Client: The target is an HTH hxlR-type domain-containing protein from Pseudomonadota: MILLDSLGKRWTLRIMWELRNGPFTFRALQESCDMLSPTTLNARLGDLKALGIIEHQSAGYQLSAKGLELAKVMTSLTDWANKEISPRAKS

The starting antibody Fv is: VH: QVQLVQSGAEVKKPGSSVKVSCKASGGSIELQLLSWVRQAPGQGLEYLGYISLDTGWTNYNEKFKGRVTITADKSTSTAYMELSSLRSEDTAVYYCARHHRSTLSRRPSVYVWGQGTMVTVSS VL: DVVMTQSPLSLPVTLGQPASISCRSSQSLYMLDGKNDLNWFQQRPGQSPRRLIYKGSTRDSGVPDRFSGSGSGTDFTLKISRVEAEDVGVYYCMQFIFLPITFGQGTKLEIK

A model of the two together, with the target as the first chain:
Amino acid sequence: MILLDSLGKRWTLRIMWELRNGPFTFRALQESCDMLSPTTLNARLGDLKALGIIEHQSAGYQLSAKGLELAKVMTSLTDWANKEISPRAKS
Amino acid sequence: QVQLVQSGAEVKKPGSSVKVSCKASGGSIELQLLSWVRQAPGQGLEYLGYISLDTGWTNYNEKFKGRVTITADKSTSTAYMELSSLRSEDTAVYYCARHHRSTLSRRPSVYVWGQGTMVTVSS
Amino acid sequence: DVVMTQSPLSLPVTLGQPASISCRSSQSLYMLDGKNDLNWFQQRPGQSPRRLIYKGSTRDSGVPDRFSGSGSGTDFTLKISRVEAEDVGVYYCMQFIFLPITFGQGTKLEIK
């Protein structure tokens, strides 16, 4: 349940998405998340680090091996949601 | 607008290395990637790798594992791609391309290509 | 790797007529915002590629409105409503949903 509580928080999925193809600095993540407040971003990064989903190194934050696996699972969920819940009709 | 100017054509022997440069005419490096893509004569486009201009982090296509090295020099606004152990099938036009790394950002998206560098590998 | 498959590979078109190019991906290209990480590039003879469409359907700056992108998930289409002589070249689809970046094989558009 701790994972679901973290994933349900605003911006958590967005941060994981941005990190899918390599590391971002804190500043770069703020910018890619529409200038998200430092307080909120730091809280989300803290949660993700505590779960072992991200790690911090000299090039910035990146997904761990476990985090990459989770991101792929989330892509499948995103695909389902866009097909089944999308507000734009097919055609 | 950012312009990318690449170094001139090269003729190389099998087994040697080539280093192609790509100089930018300015622009912010924040959230920018510099990718290298090649095109063999009459063939399609093939990704080699990229460098994150703000962090120096690199990614390489596994097809070229160990043969491609991508670097950047911020002081000269120039990126480099070095391909080692050249073979005749490495004969291609090599392009650099600069683009934004975030796909969800609200900021304007720009995608700019260099003019290409012909590399010919022959005995 | 995400495999990108274009059809047709060769597309002869009469001037002034519409053209349609298909691109199919081996995986979904949906992004979190509901758009697709599907890009279309044009390469005129002897020139570098130029981006036409990104995010599946967004026209890049300076691209004529006769170019449009549509589709979602794994199936995408580039349409040219009325082909002009300057549209001759090779068209590529490209994805950056996951590394490595991959391109379709290219579709060579010719005036017949």

Consultant: All structures and binding outcomes here come from computation, not experiment.

Client: Numbering sequentially along each chain, with target residues unprefixed, how does H:R106G with L:S28A fare?

Consultant: It ranks about level with the starting design, which remains the parent. Glycine in CDR-H3 gives up the arginine's salt bridge to D34, and alanine in CDR-L1 lacks the hydroxyl that hydrogen-bonds to D79. These polar contacts seem to add little net benefit, perhaps because water competes for them.

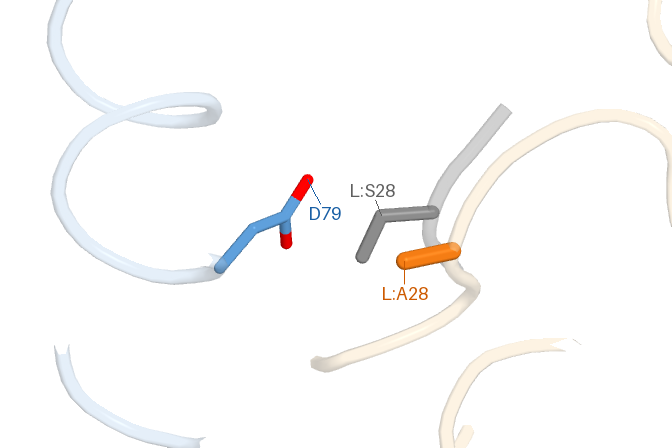
L:S28A beside D79, with the old side chain gray, the new one orange and the target blue. Dashes in these pictures mark polar contacts in a single prediction; the text follows the consensus of the predictions, so the two can differ.

Client: What about L:I97V with L:L99F?

Consultant: Predicted affinity is essentially unchanged, so neither is kept. In CDR-L3, valine rests against W17 as isoleucine does, while phenylalanine loses the leucine's packing on N21. Their backbone hydrogen bonds, to R20 and N21, persist, which may explain the tolerance.

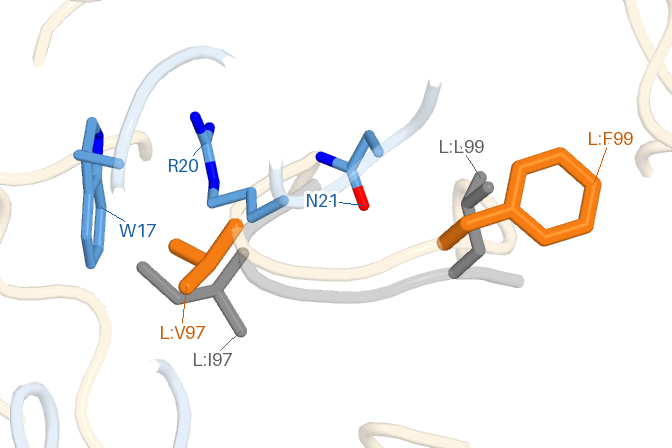
L:I97V and L:L99F with target W17, R20 and N21.

Client: And H:T103Q with L:S28G?

Consultant: The ranking hardly moves, and the parent stays. Glutamine only grazes W17 and R20, dropping the threonine's hydrogen bond to R20, and glycine loses the serine's bond to D79. Neither hydroxyl appears essential.

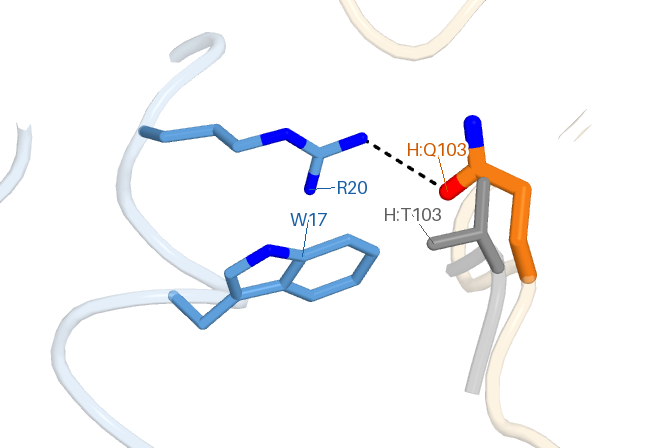
H:T103Q near target W17 and R20.

Client: How does H:R107K with L:I97V compare?

Consultant: This candidate roughly ties with the parent and is set aside. Lysine keeps the positive charge but not the salt bridge to E31, while valine again preserves the isoleucine's contacts. A new salt bridge between H:E30 and R27 may offer some compensation.

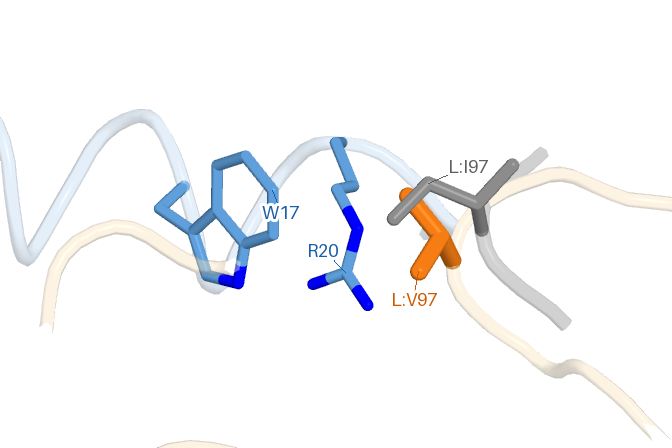
L:I97V beside target W17 and R20.

Client: What happens with H:T55L and H:S102Y?

Consultant: The pair is expected to hurt and is not carried forward. In the parent, H:T55 in CDR-H2 skims T25 and A59, and H:S102 hydrogen-bonds to E18. The candidate has no reliably predicted pose, so there are no new contacts to interpret. Tyrosine might crowd a site suited to serine, but either mutation could be responsible.

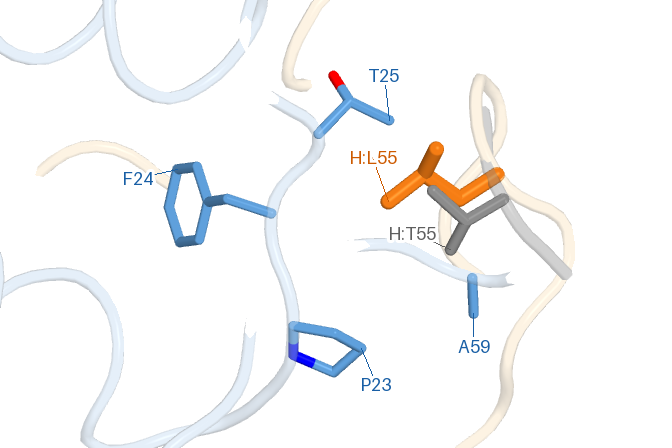
H:T55L with target P23, F24, T25 and A59.

Client: And H:L104E with L:F98Y?

Consultant: The prediction is about even, leaving the parent in place. Glutamate keeps the leucine's backbone bond to R14 and its packing against R14 and W17, adding contact with E18 and a hydrogen bond to W17. Tyrosine holds on to T75 but loses R20. Gains and losses may cancel, or both may be minor.

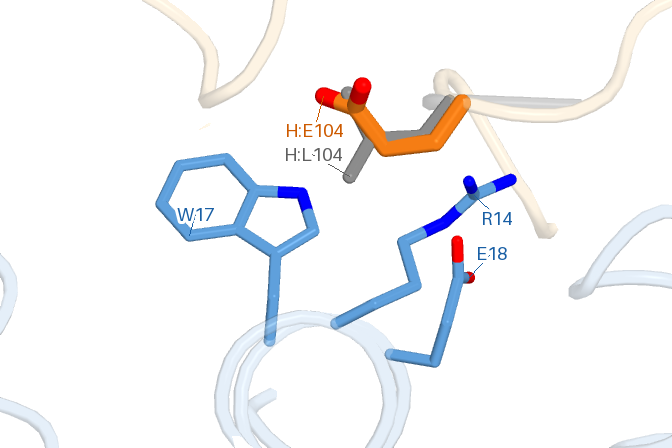
H:L104E among target R14, W17 and E18.

Client: What does L:Y30V do alone?

Consultant: Predicted affinity is higher, and this becomes the parent. The tyrosine in CDR-L1 lies against D79, N82 and K83, whereas the compact valine sits on T78 and D79 in the target helix. L:M31 loses its backbone bond to N82, but L:F98 gains packing against W17, L68 and A71. The smaller side chain plausibly lets the light chain settle against that hydrophobic surface.

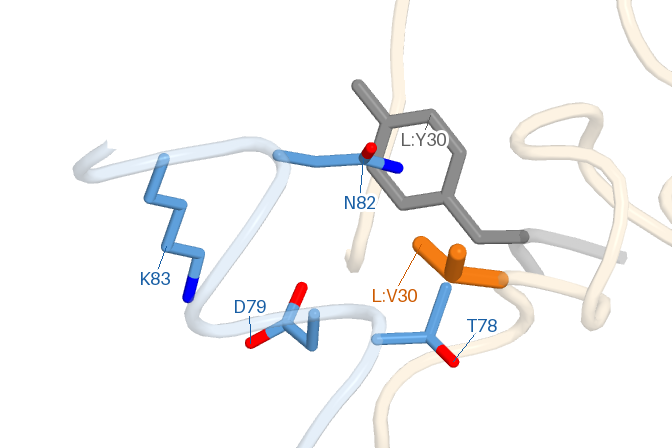
L:Y30V with target T78, D79, N82 and K83.

Client: How about H:R101D?

Consultant: It ranks far lower, so arginine stays. In the parent, this CDR-H3 residue hydrogen-bonds to the backbone of G22 and P23 and lies against F24. With aspartate, no dependable pose emerges. A short, acidic side chain cannot donate hydrogen bonds to backbone carbonyls as arginine can, and probably offers F24 much less surface.

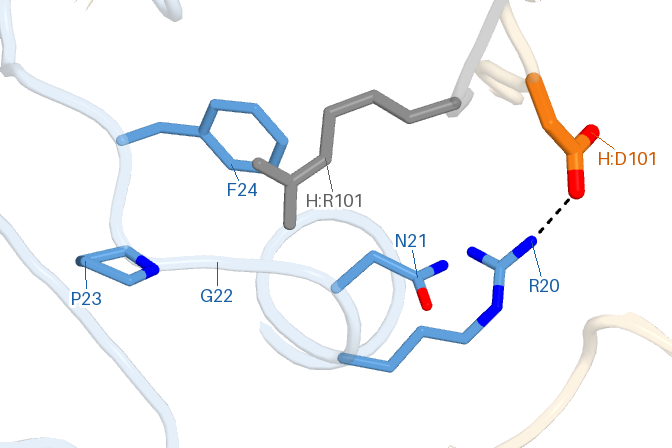
H:R101D beside the target stretch from R20 to F24.

Client: What about H:L104F with L:I97W?

Consultant: There is little predicted difference, and neither is adopted. Phenylalanine covers R14, W17 and E18 as leucine does, with its backbone bond shifting from R14 to E18. Tryptophan retains the W17 contact and the backbone bonds to R20 and N21. Both sites seem to have room for larger rings without clearly profiting from them.

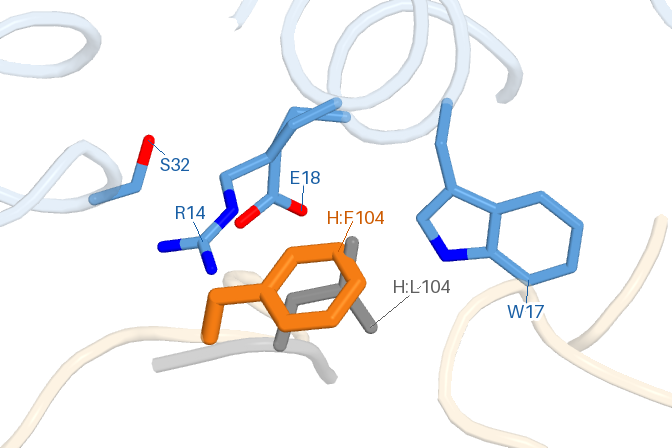
H:L104F with target R14, W17, E18 and S32.

Client: And H:T55H?

Consultant: It ranks alongside the parent, which is retained. Histidine packs against T25 and hydrogen-bonds to it, where threonine only brushes the surface. Meanwhile H:L104 loses its backbone bond to R14. An added hydrogen bond need not improve the interface as a whole.

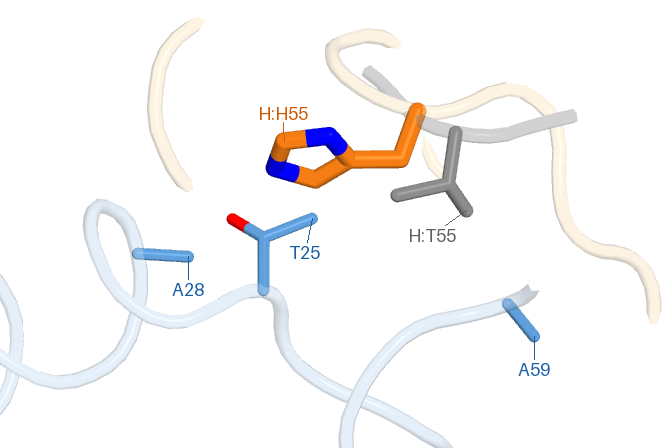
H:T55H near target T25, A28 and A59.

Client: How does L:G34Y with L:F98N do?

Consultant: It is a poorer predicted binder and is dropped. L:F98 spans W17, R20, L68, A71 and K72, while the small, polar asparagine scarcely reaches R20 and N21. The tyrosine finds no lasting contact in place of glycine's faint one with N82. Lost aromatic packing is the likelier cause, though the mutations are not separated.

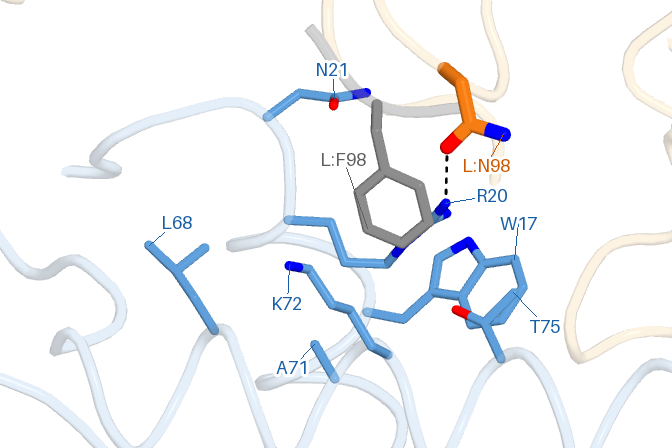
L:F98N with target W17, R20, N21, L68, A71, K72 and T75.

Client: What about H:L104Q with L:F98V?

Consultant: This comes out behind in the prediction, so the parent stands. Glutamine keeps the backbone bond to R14 but packs only against W17. Valine leaves the phenylalanine's patch and merely grazes N21. That suggests L:98 needs reach as well as hydrophobicity, although the thinner packing at H:104 may contribute.

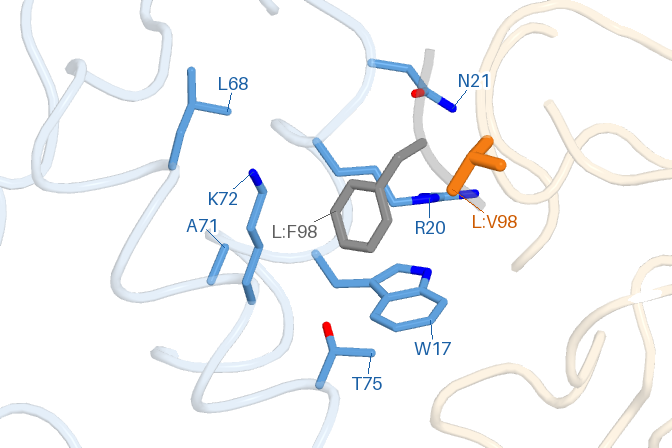
L:F98V with target W17, R20, N21, L68, A71, K72 and T75.

Client: And L:G34L with L:L99A?

Consultant: The pair is expected to help, and both enter the parent. Where glycine hardly meets N82, leucine extends CDR-L1's packing to A81 and S86, with a backbone hydrogen bond to R88. Alanine sheds the packing on N21 but keeps its backbone bond. CDR-H3 contacts also shift, with H:S102 bonding to R20 instead of E18. The leucine's added surface is a plausible explanation, but neither mutation is assessed alone.

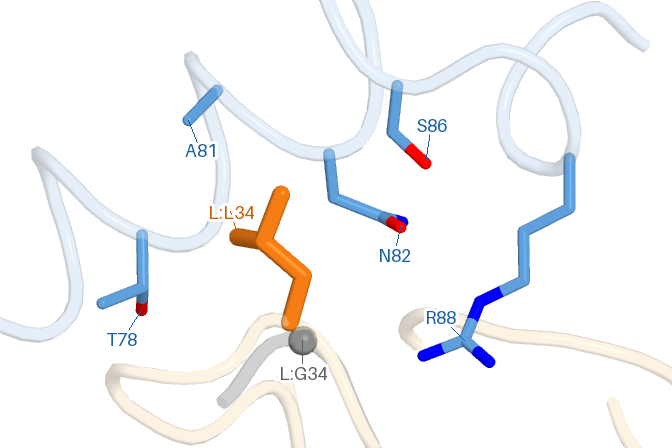
L:G34L with target T78, A81, N82, S86 and R88.

Client: How does L:V30Y with L:I97L compare?

Consultant: Predicted affinity is lower, and neither is kept. Restoring tyrosine preserves contact with N82 but removes the valine's packing and backbone bond at T78, and L:L34 loses A81. Leucine at L:97 makes the same contacts as isoleucine. Together with the earlier result for L:Y30V alone, this points toward the tyrosine.

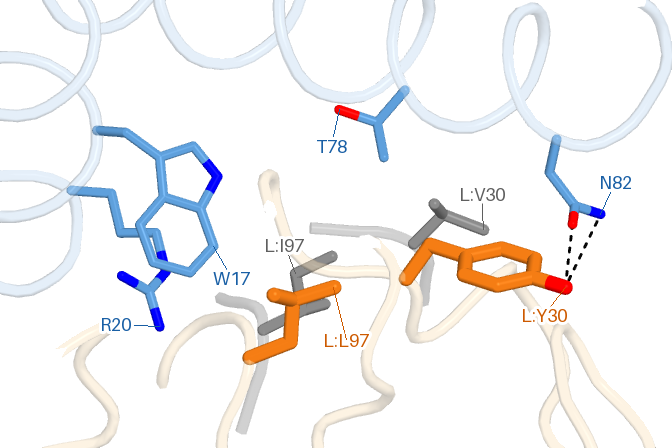
L:I97L and L:V30Y with target W17, R20, T78 and N82.

Client: What about H:E30I with H:S52I?

Consultant: This candidate ranks higher and becomes the parent. H:E30 in CDR-H1 forms a salt bridge with R27 but also sits near the like-charged E31. Isoleucine trades both interactions for packing on R27, A28 and E31. In CDR-H2, H:I52 reaches G22, where serine has no stable contact. Nearby, H:S102 switches from R20 to S32. Relief of repulsion and added nonpolar contact could both matter, and their shares are unknown.

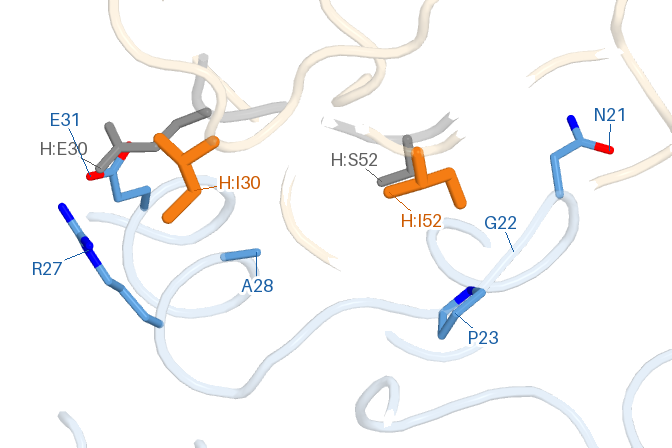
H:E30I and H:S52I with target N21, G22, P23, R27, A28 and E31.

Client: And H:T55S?

Consultant: Predicted affinity stays about the same, so threonine remains. Both residues rest against A59, suggesting that the threonine's methyl group contributes little.

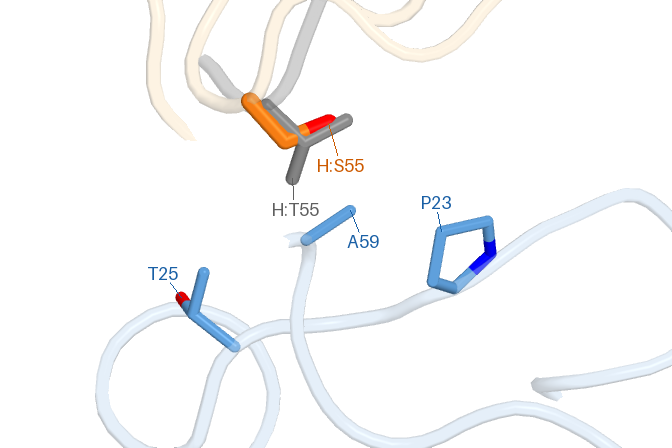
H:T55S near target P23, T25 and A59.

Client: Which design ranks highest overall?

Consultant: The one carrying H:E30I, H:S52I, L:Y30V, L:G34L and L:L99A. It ranks far above the start, and its interface is confidently predicted.

Its sequence is: VH: QVQLVQSGAEVKKPGSSVKVSCKASGGSIILQLLSWVRQAPGQGLEYLGYIILDTGWTNYNEKFKGRVTITADKSTSTAYMELSSLRSEDTAVYYCARHHRSTLSRRPSVYVWGQGTMVTVSS VL: DVVMTQSPLSLPVTLGQPASISCRSSQSLVMLDLKNDLNWFQQRPGQSPRRLIYKGSTRDSGVPDRFSGSGSGTDFTLKISRVEAEDVGVYYCMQFIFAPITFGQGTKLEIK

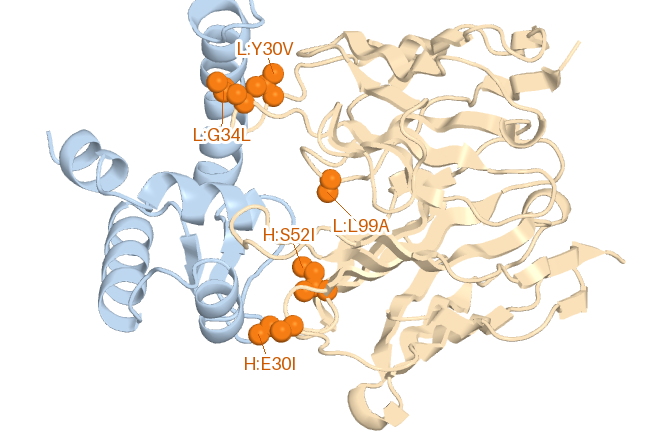
The whole final complex, with the target pale blue, the binder pale orange and side chains that differ from the start as orange spheres.

Client: What does this target want from a binder?

Consultant: The predictions favor hydrogen bonds along R20 to P23, flanked by nonpolar packing. Arginine at H:101 bonds to the target backbone there and lies against F24, with H:Y50 and H:W57 engaging the same loop. L:96, L:97 and L:99 hold N21 through backbone bonds, and the latter two accept varied side chains.

On the helices, the predictions favor an aromatic ring at L:98 against W17, L68 and A71, and compact valine at L:30 beside T78. Isoleucines at H:30 and H:52 are favored as a pair, as is leucine at L:34 with alanine at L:99. That leucine rests on T78 in the final model, so its exact partner is less certain.

The choices to avoid are aspartate at H:101, tyrosine at L:30, and probably small residues at L:98 or an acid facing E31. H:T55L combined with H:S102Y is also disfavored. Polar contacts from L:S28, H:T103, H:R106 and H:R107 appear dispensable in the starting design, so the predictions favor preserving the central hydrogen bonds and fitting the packing around them.